# A minibinder for the helical face of a Stage 0 sporulation protein A homolog

This site on the bacterial Stage 0 sporulation protein A homolog mixes two kinds of chemistry. A long helix exposes leucine, methionine and valine among arginines, with acidic side chains and backbone groups nearby. A binder has to cover the nonpolar surface without depriving the polar groups of water or another partner.

Target sequence: MRIIIMDDEQSLRYTLSEIFSFAGWEPIAYPNGREGIEGFLNHGADIILVDYHMPEIDGLETVRLIREHDQEIPILVLTVDERQEIADRFLDAGATDFALKPAKAPDLIARVQLHMRLLYMTKAVQANTKVQNEVFVTKGISKSTLSYIERYLTDCPEPSTVEEISKELSLAVPTVYRYLTYLVNNGKVQSIPSYQKIGRPKNRYCWI

Starting binder sequence: MTLRELVREHMLRKGYSDEDIRDALEAMERNPGASREVAKFLEGTSNPEVRAFLLDAFIDFLLEMSRERKAEERERRSQ

Computed backbone of the complex, before any changes:
Amino acid sequence: MRIIIMDDEQSLRYTLSEIFSFAGWEPIAYPNGREGIEGFLNHGADIILVDYHMPEIDGLETVRLIREHDQEIPILVLTVDERQEIADRFLDAGATDFALKPAKAPDLIARVQLHMRLLYMTKAVQANTKVQNEVFVTKGISKSTLSYIERYLTDCPEPSTVEEISKELSLAVPTVYRYLTYLVNNGKVQSIPSYQKIGRPKNRYCWI
Amino acid sequence: MTLRELVREHMLRKGYSDEDIRDALEAMERNPGASREVAKFLEGTSNPEVRAFLLDAFIDFLLEMSRERKAEERERRSQ
């Protein structure tokens, strides 16, 4: 997946590129809207991040120009300003969603993942196959959440229950269970049955 | 049926806590761009497996946004 970043701040372009590379994506960063639009037209992209303030052509004009060429590509606007008036102007120009600066990795990854899932699901509805359903299951895993659970399990010397992981990481129990099931199915985590005299058995999970 | 009702019903069926449901619904109201896109997709598909998968993904998103907001609130209070 290719993600184009348009932002005039070099340190932010570097940070965003590292975040998206860690997530397994192909970031391409440009210092302004003109170069970013040229890059998009020449190489394509799956999603575009556009800074609100940029020299020469600003974020609003950049969104408008992209929409002249592609009506459907997700465009996320990076802004320091939460005012609804600003958001409304960008939505009217064709922006898909917003993210706040300073950009936090979990927020950005979650937003990009959501909009990429929507785009992918649109294409999969057209294909309607069992292979597409398997890809949906794989794509339902957040890299940031997976990382938290993996680190916890690799650092923990003893097997843990879903409830213990949920409490320690501040994640909902059903979410933890889904990620543990994914890790067990991929051979990275072992599920260890724990039988009690009364009540439901509680499985414990450990890193292999 | 509204997106809010769909999210709430899905979370109840999956066994999320009342607190998680409340947090997700609040996050949904605070993220109208994402919510609009999800609602549009749900209007265009009737496949129940695809719909359930989308709702799972959206709930993960909403709860991540809720965690980030709570972390920001704690940081502000400590300043």

Nothing here is measured: all structures are computed, and each effect on binding reflects a model's assessment of the interface. Residues named below with numbers up to 79 belong to the binder, and those with higher numbers to the target. Each candidate is made from and compared with the working design, the best-ranked sequence at that point.

## Binder helices 3 and 4

Phe58→Ile with Glu72→Tyr is predicted to diminish binding sharply. In the starting design, Phe58 rests against target Leu114, while Glu72 only grazes Lys104. The candidate cannot be placed reliably on the target. Losing the aromatic ring may be responsible, but no new contacts are available to check this.

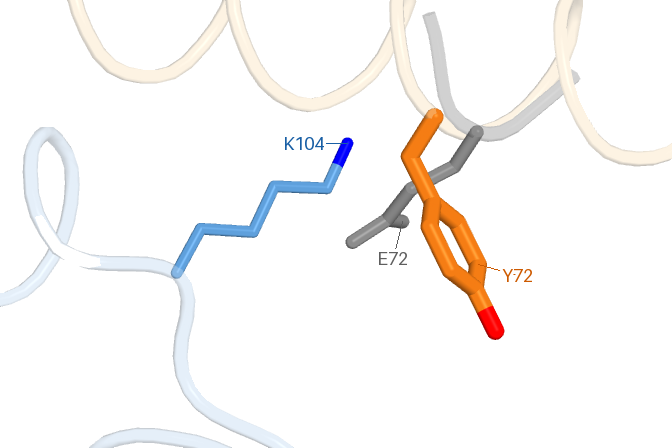
Glu72→Tyr beside target Lys104, with the old side chain gray, the new one orange and target residues blue. Only one of the repeated predictions is pictured each time, with dashes for its possible hydrogen bonds; the text counts only contacts that most of the models share.

With Arg36→Leu and Glu37→Thr, predicted affinity increases greatly, and both enter the working design. Leu36 packs against target Leu91, which arginine scarcely reached. Thr37 keeps the His115 contact and adds a hydrogen bond to the Thr96 backbone. The binder shifts, bringing Val50 onto Val125 and Asp60 into a salt bridge with Arg117. A short hydroxyl side chain plausibly fits here better than glutamate, though the two contributions are not separated.

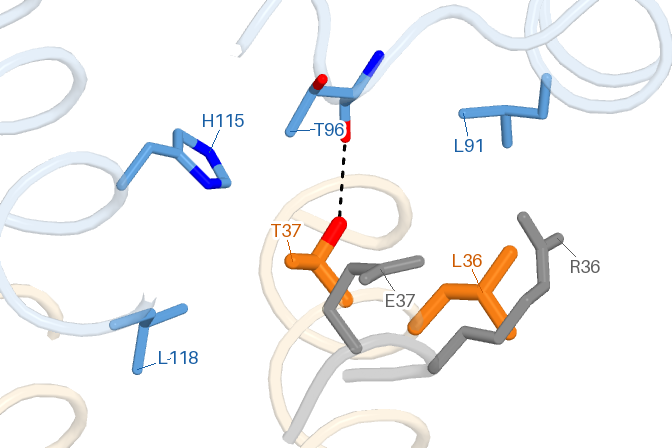
Arg36→Leu and Glu37→Thr with target Leu91, Thr96, His115 and Leu118.

The candidate carrying Thr37→Met and Phe53→Asp ranks far worse. Methionine still touches His115 but has no hydroxyl for the Thr96 bond. Phe53 lay against Arg117 and Met121, whereas Asp53 meets Met121 and Lys139, putting a charge beside a nonpolar side chain. The binder also moves, and Asp60 trades Arg117 for Arg178.

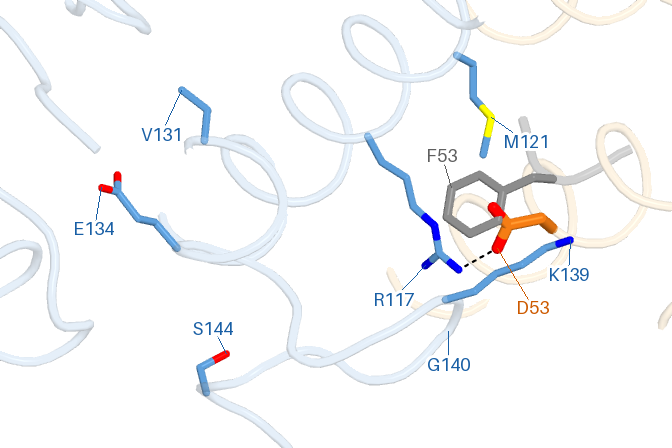
Phe53→Asp among target residues including Arg117, Met121 and Lys139.

Predicted affinity falls steeply with Phe58→Arg and Glu68→Arg. In the working design, Phe58 only brushes Leu114, and Glu68 lies against Pro106. No dependable binding arrangement emerges. Since Phe58 touches the target so lightly, one possibility is that its ring supports the binder's own fold.

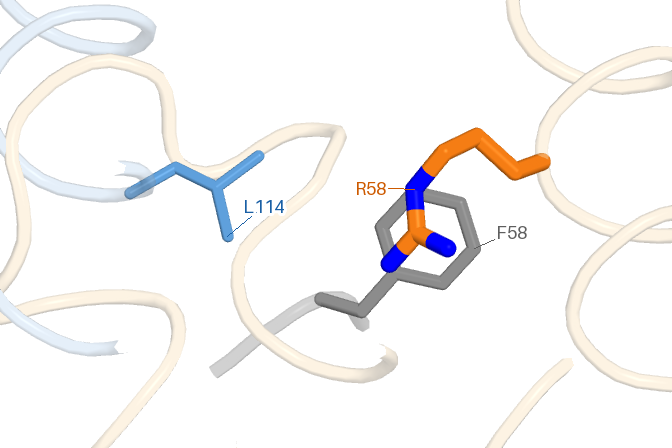
Phe58→Arg near target Leu114, with the candidate laid onto the earlier design's pose.

Phe53→Val together with Leu54→Lys ranks worse. The smaller Val53 keeps Met121 but loses Arg117. Lys54 keeps Leu118 and exchanges leucine's Met121 contact for a hydrogen bond to Thr122. That bond apparently fails to repay thinner packing and a charge in a nonpolar patch.

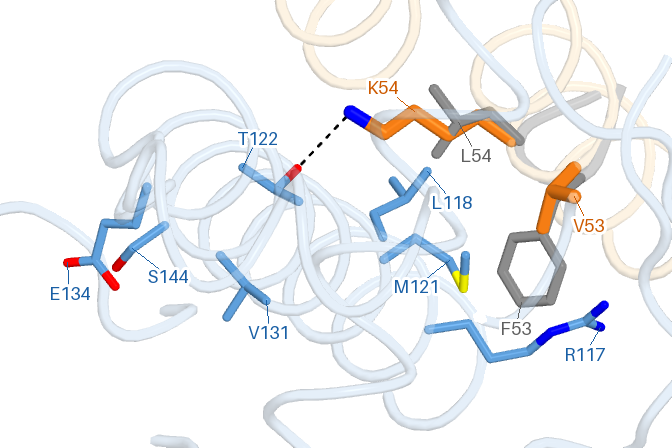
Phe53→Val and Leu54→Lys with target Arg117, Leu118, Met121 and Thr122.

## Along the target helix, from Pro106 to Val125

Phe41→Tyr with Glu68→Gln is predicted to boost binding, and both are carried forward. Tyr41 retains only Leu118 from phenylalanine's contacts with Leu118, Leu119 and Thr122. Gln68 stays against Pro106 and adds hydrogen bonds to the backbone of Pro106 and Asp107. Its neutral amide can donate hydrogen bonds and removes a negative charge near Asp107, making it the likelier contributor.

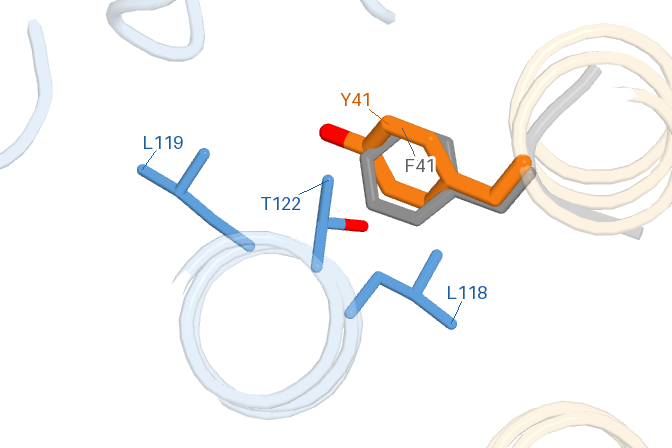
Phe41→Tyr beside target Leu118, Leu119 and Thr122.

Pairing Val50→Met with Phe61→His greatly decreases predicted affinity. Val50 ordinarily covers Met121 and Val125, while Phe61 spans Ala110, Arg111 and Leu114. The candidate's placement is uncertain. A smaller, more polar ring may serve the Leu114 patch poorly, although methionine could share the blame.

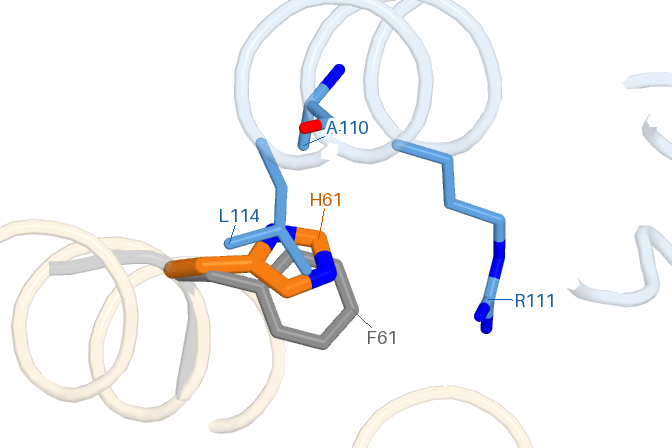
Phe61→His with target Ala110, Arg111 and Leu114, the candidate overlaid on the earlier pose.

Ala34→Val and Phe53→Arg are predicted to diminish binding. Ala34 hydrogen-bonds through its backbone to target Asp97. Valine instead packs against Leu114 and His115, and Leu36 leaves Leu91. Arg53 hardly reaches Met121, which phenylalanine covered, so the added packing seems to cost contacts elsewhere.

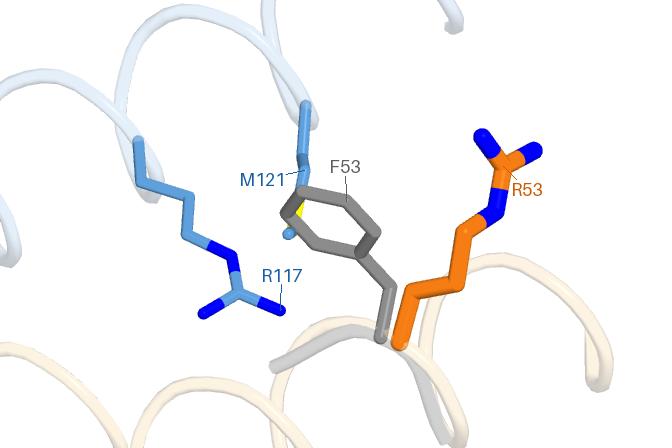
Phe53→Arg beside target Arg117 and Met121.

The combination of Ala34→Asp and Asp56→Glu ranks far worse. Asp34 forms a salt bridge with Arg111, but the binder shifts, and its helix 3 loses contacts with Asp97, Thr96 and Leu91. Position 56 remains at the fringe of Arg117. The new charge pair appears to be a poor exchange for the seating of helix 3.

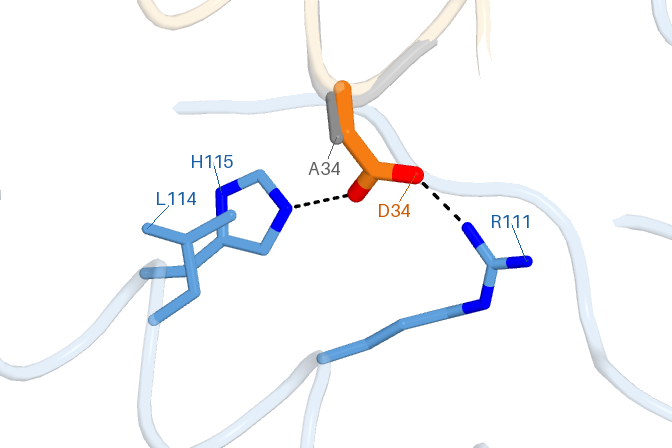
Ala34→Asp with target Arg111, Leu114 and His115, the old binder laid onto the new pose.

A large decrease in predicted affinity follows Tyr41→Arg and Gln68→Arg. Arg41 keeps Leu118, adds Leu119 and hydrogen-bonds to Thr122. Arg68 still touches Pro106 but lacks glutamine's backbone hydrogen bonds. Their loss, or the cost of holding a charge against leucines, may outweigh the extra contacts.

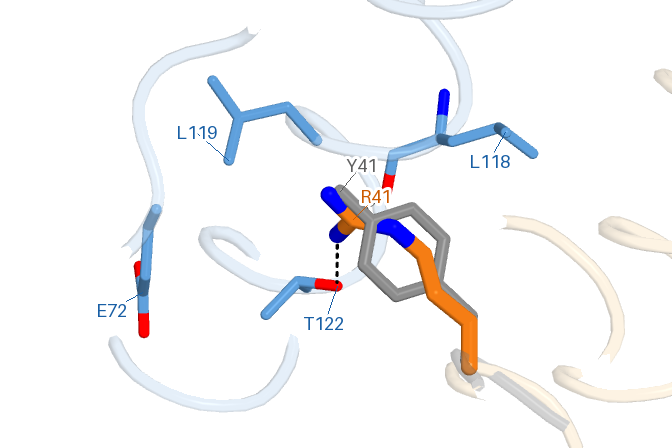
Tyr41→Arg with target Leu118, Leu119 and Thr122, the old binder laid onto the new pose.

Ala34→Lys with Phe53→Tyr is expected to diminish binding severely. The original residues engage Asp97 and Met121, respectively, and their replacements yield no trustworthy pose. Every larger residue tried at position 34 accompanies a loss, which suggests limited room, but each comes with a second substitution.

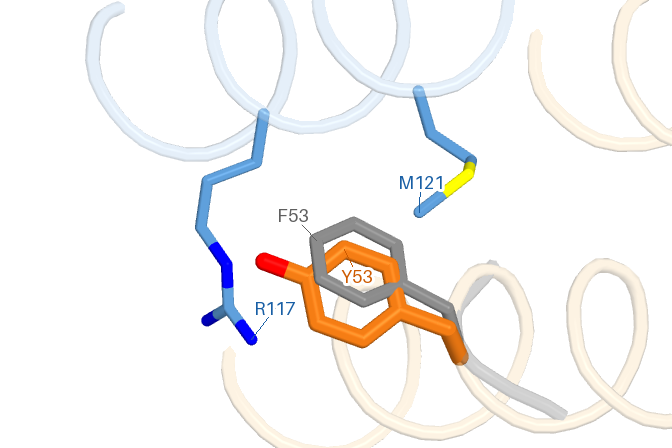
Phe53→Tyr near target Arg117 and Met121, the candidate overlaid on the earlier pose.

With Leu54→Val and Gln68→Lys, the candidate ranks far worse. The shorter Val54 reaches Leu118 but no longer Met121. Lys68, like arginine, touches Pro106 without the backbone bonds. The binder shifts and Val50 leaves Val125, consistent with a looser hold at both ends of the helical site.

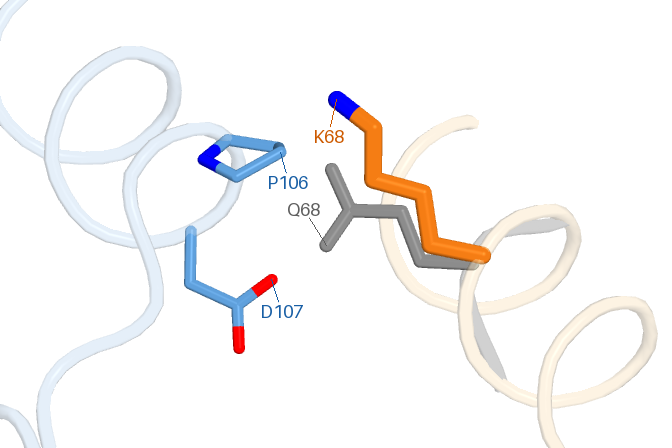
Gln68→Lys with target Pro106 and Asp107, the old binder laid onto the new pose.

Predicted affinity drops sharply for Leu54→Trp and Ala57→Trp. Leu54 sits against Leu118 and Met121, and Ala57 against Arg117. Two bulky indole rings a helical turn apart probably overfill this space, though the modelled complex is too uncertain to show it.

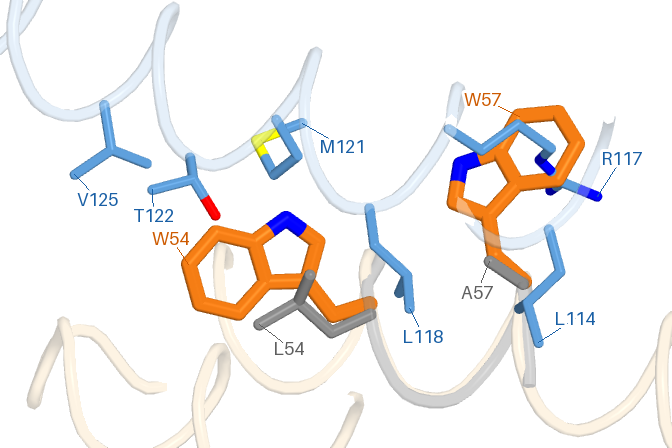
Leu54→Trp and Ala57→Trp near target Arg117, Leu118 and Met121, the candidate overlaid on the earlier pose.

## The borders of the interface

Asn31→Gly with Glu64→Tyr ranks far worse. Glycine removes the binder loop's hydrogen bond to target Arg111. Tyr64 packs against Pro106 and Ala110, where glutamate only skimmed Ala110, but Gln68 loses its contacts with Pro106 and Asp107. The ring may gain its place at glutamine's expense.

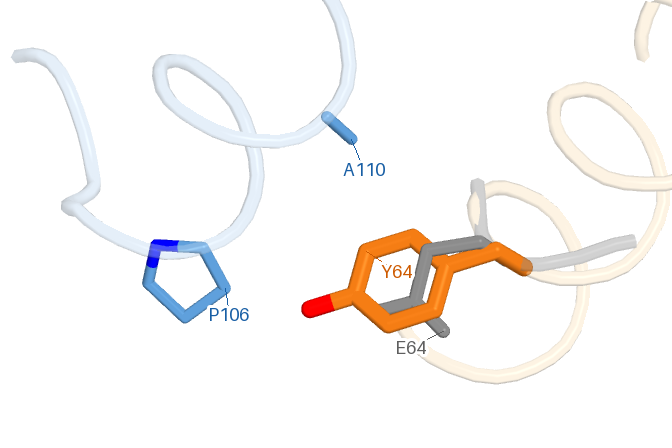
Glu64→Tyr beside target Pro106 and Ala110.

Tyr41→Val and Glu72→Tyr leave predicted affinity essentially unchanged, so the working design stands. In a shifted pose, Val41 gives up Leu118 and only grazes Thr122, while Tyr72 forfeits glutamate's salt bridge to Lys104. The contacts do not explain this tolerance. It suggests that neither interaction is essential, and points toward Phe58→Ile as the costly substitution in the first candidate.

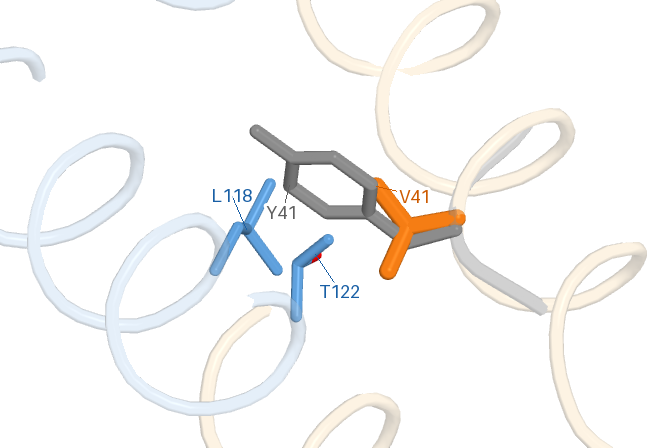
Tyr41→Val with target Leu118 and Thr122, the old binder laid onto the new pose.

Leu36→Arg with Val50→Leu is predicted to boost binding, and both are kept. The longer Leu50 adds Thr122 to valine's contacts with Met121 and Val125, and Tyr41 also reaches Thr122. Arg36, the starting residue, now packs against Leu91 as leucine did and forms a salt bridge with Asp92. Its hydrocarbon stem and charged tip suit this mixed edge, hinting that the earlier gain owes more to Thr37 than to Leu36.

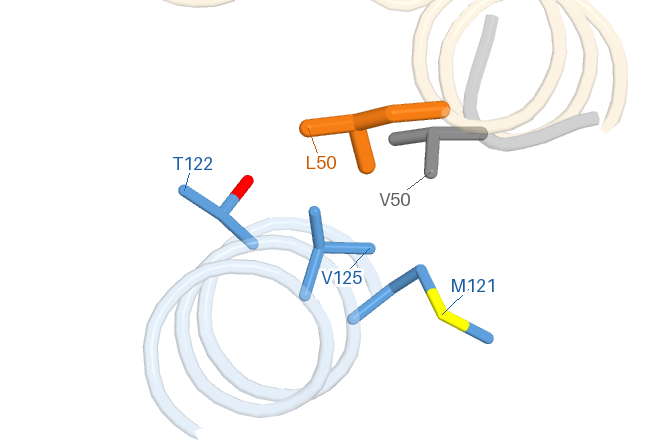
Val50→Leu with target Met121, Thr122 and Val125.

## The whole interface

This last candidate is the best overall and ranks far better than the start, from which it differs by Glu37→Thr, Phe41→Tyr, Val50→Leu and Glu68→Gln.

Final binder sequence: MTLRELVREHMLRKGYSDEDIRDALEAMERNPGASRTVAKYLEGTSNPELRAFLLDAFIDFLLEMSRQRKAEERERRSQ

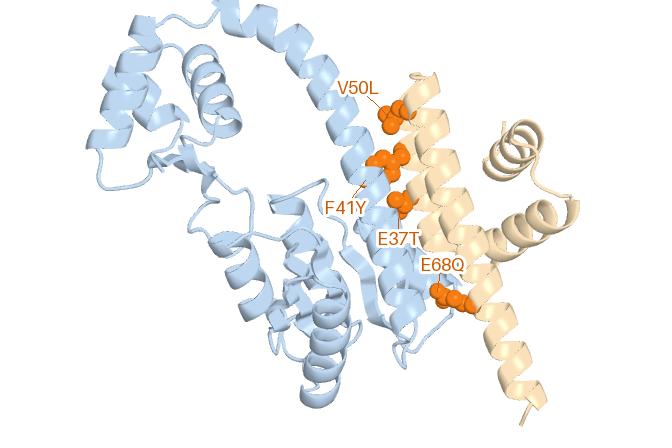
The final complex, with the target pale blue, the binder pale orange and side chains that differ from the start as orange spheres.

Because substitutions come in pairs, preferences at single positions remain inferences. The predictions favor a nonpolar core: leucines at binder positions 50 and 54 and phenylalanine at 53 over target Leu118, Met121 and Val125, with Phe61 over Ala110 to Leu114 and Phe58 retained nearby. Around it, they favor neutral polar side chains that bond to the target backbone, Thr37 at Thr96 and Gln68 at Pro106. They also favor keeping Ala34 small and Asn31 available to Arg111, while arginine fits at 36 beside Leu91 and Asp92. Positions 41 and 72 appear more permissive.

The predictions disfavor charges in the core, tryptophans at 54 and 57 together, larger residues at 34, and lysine or arginine at 68. They also argue against adding a contact at the cost of the backbone hydrogen bonds.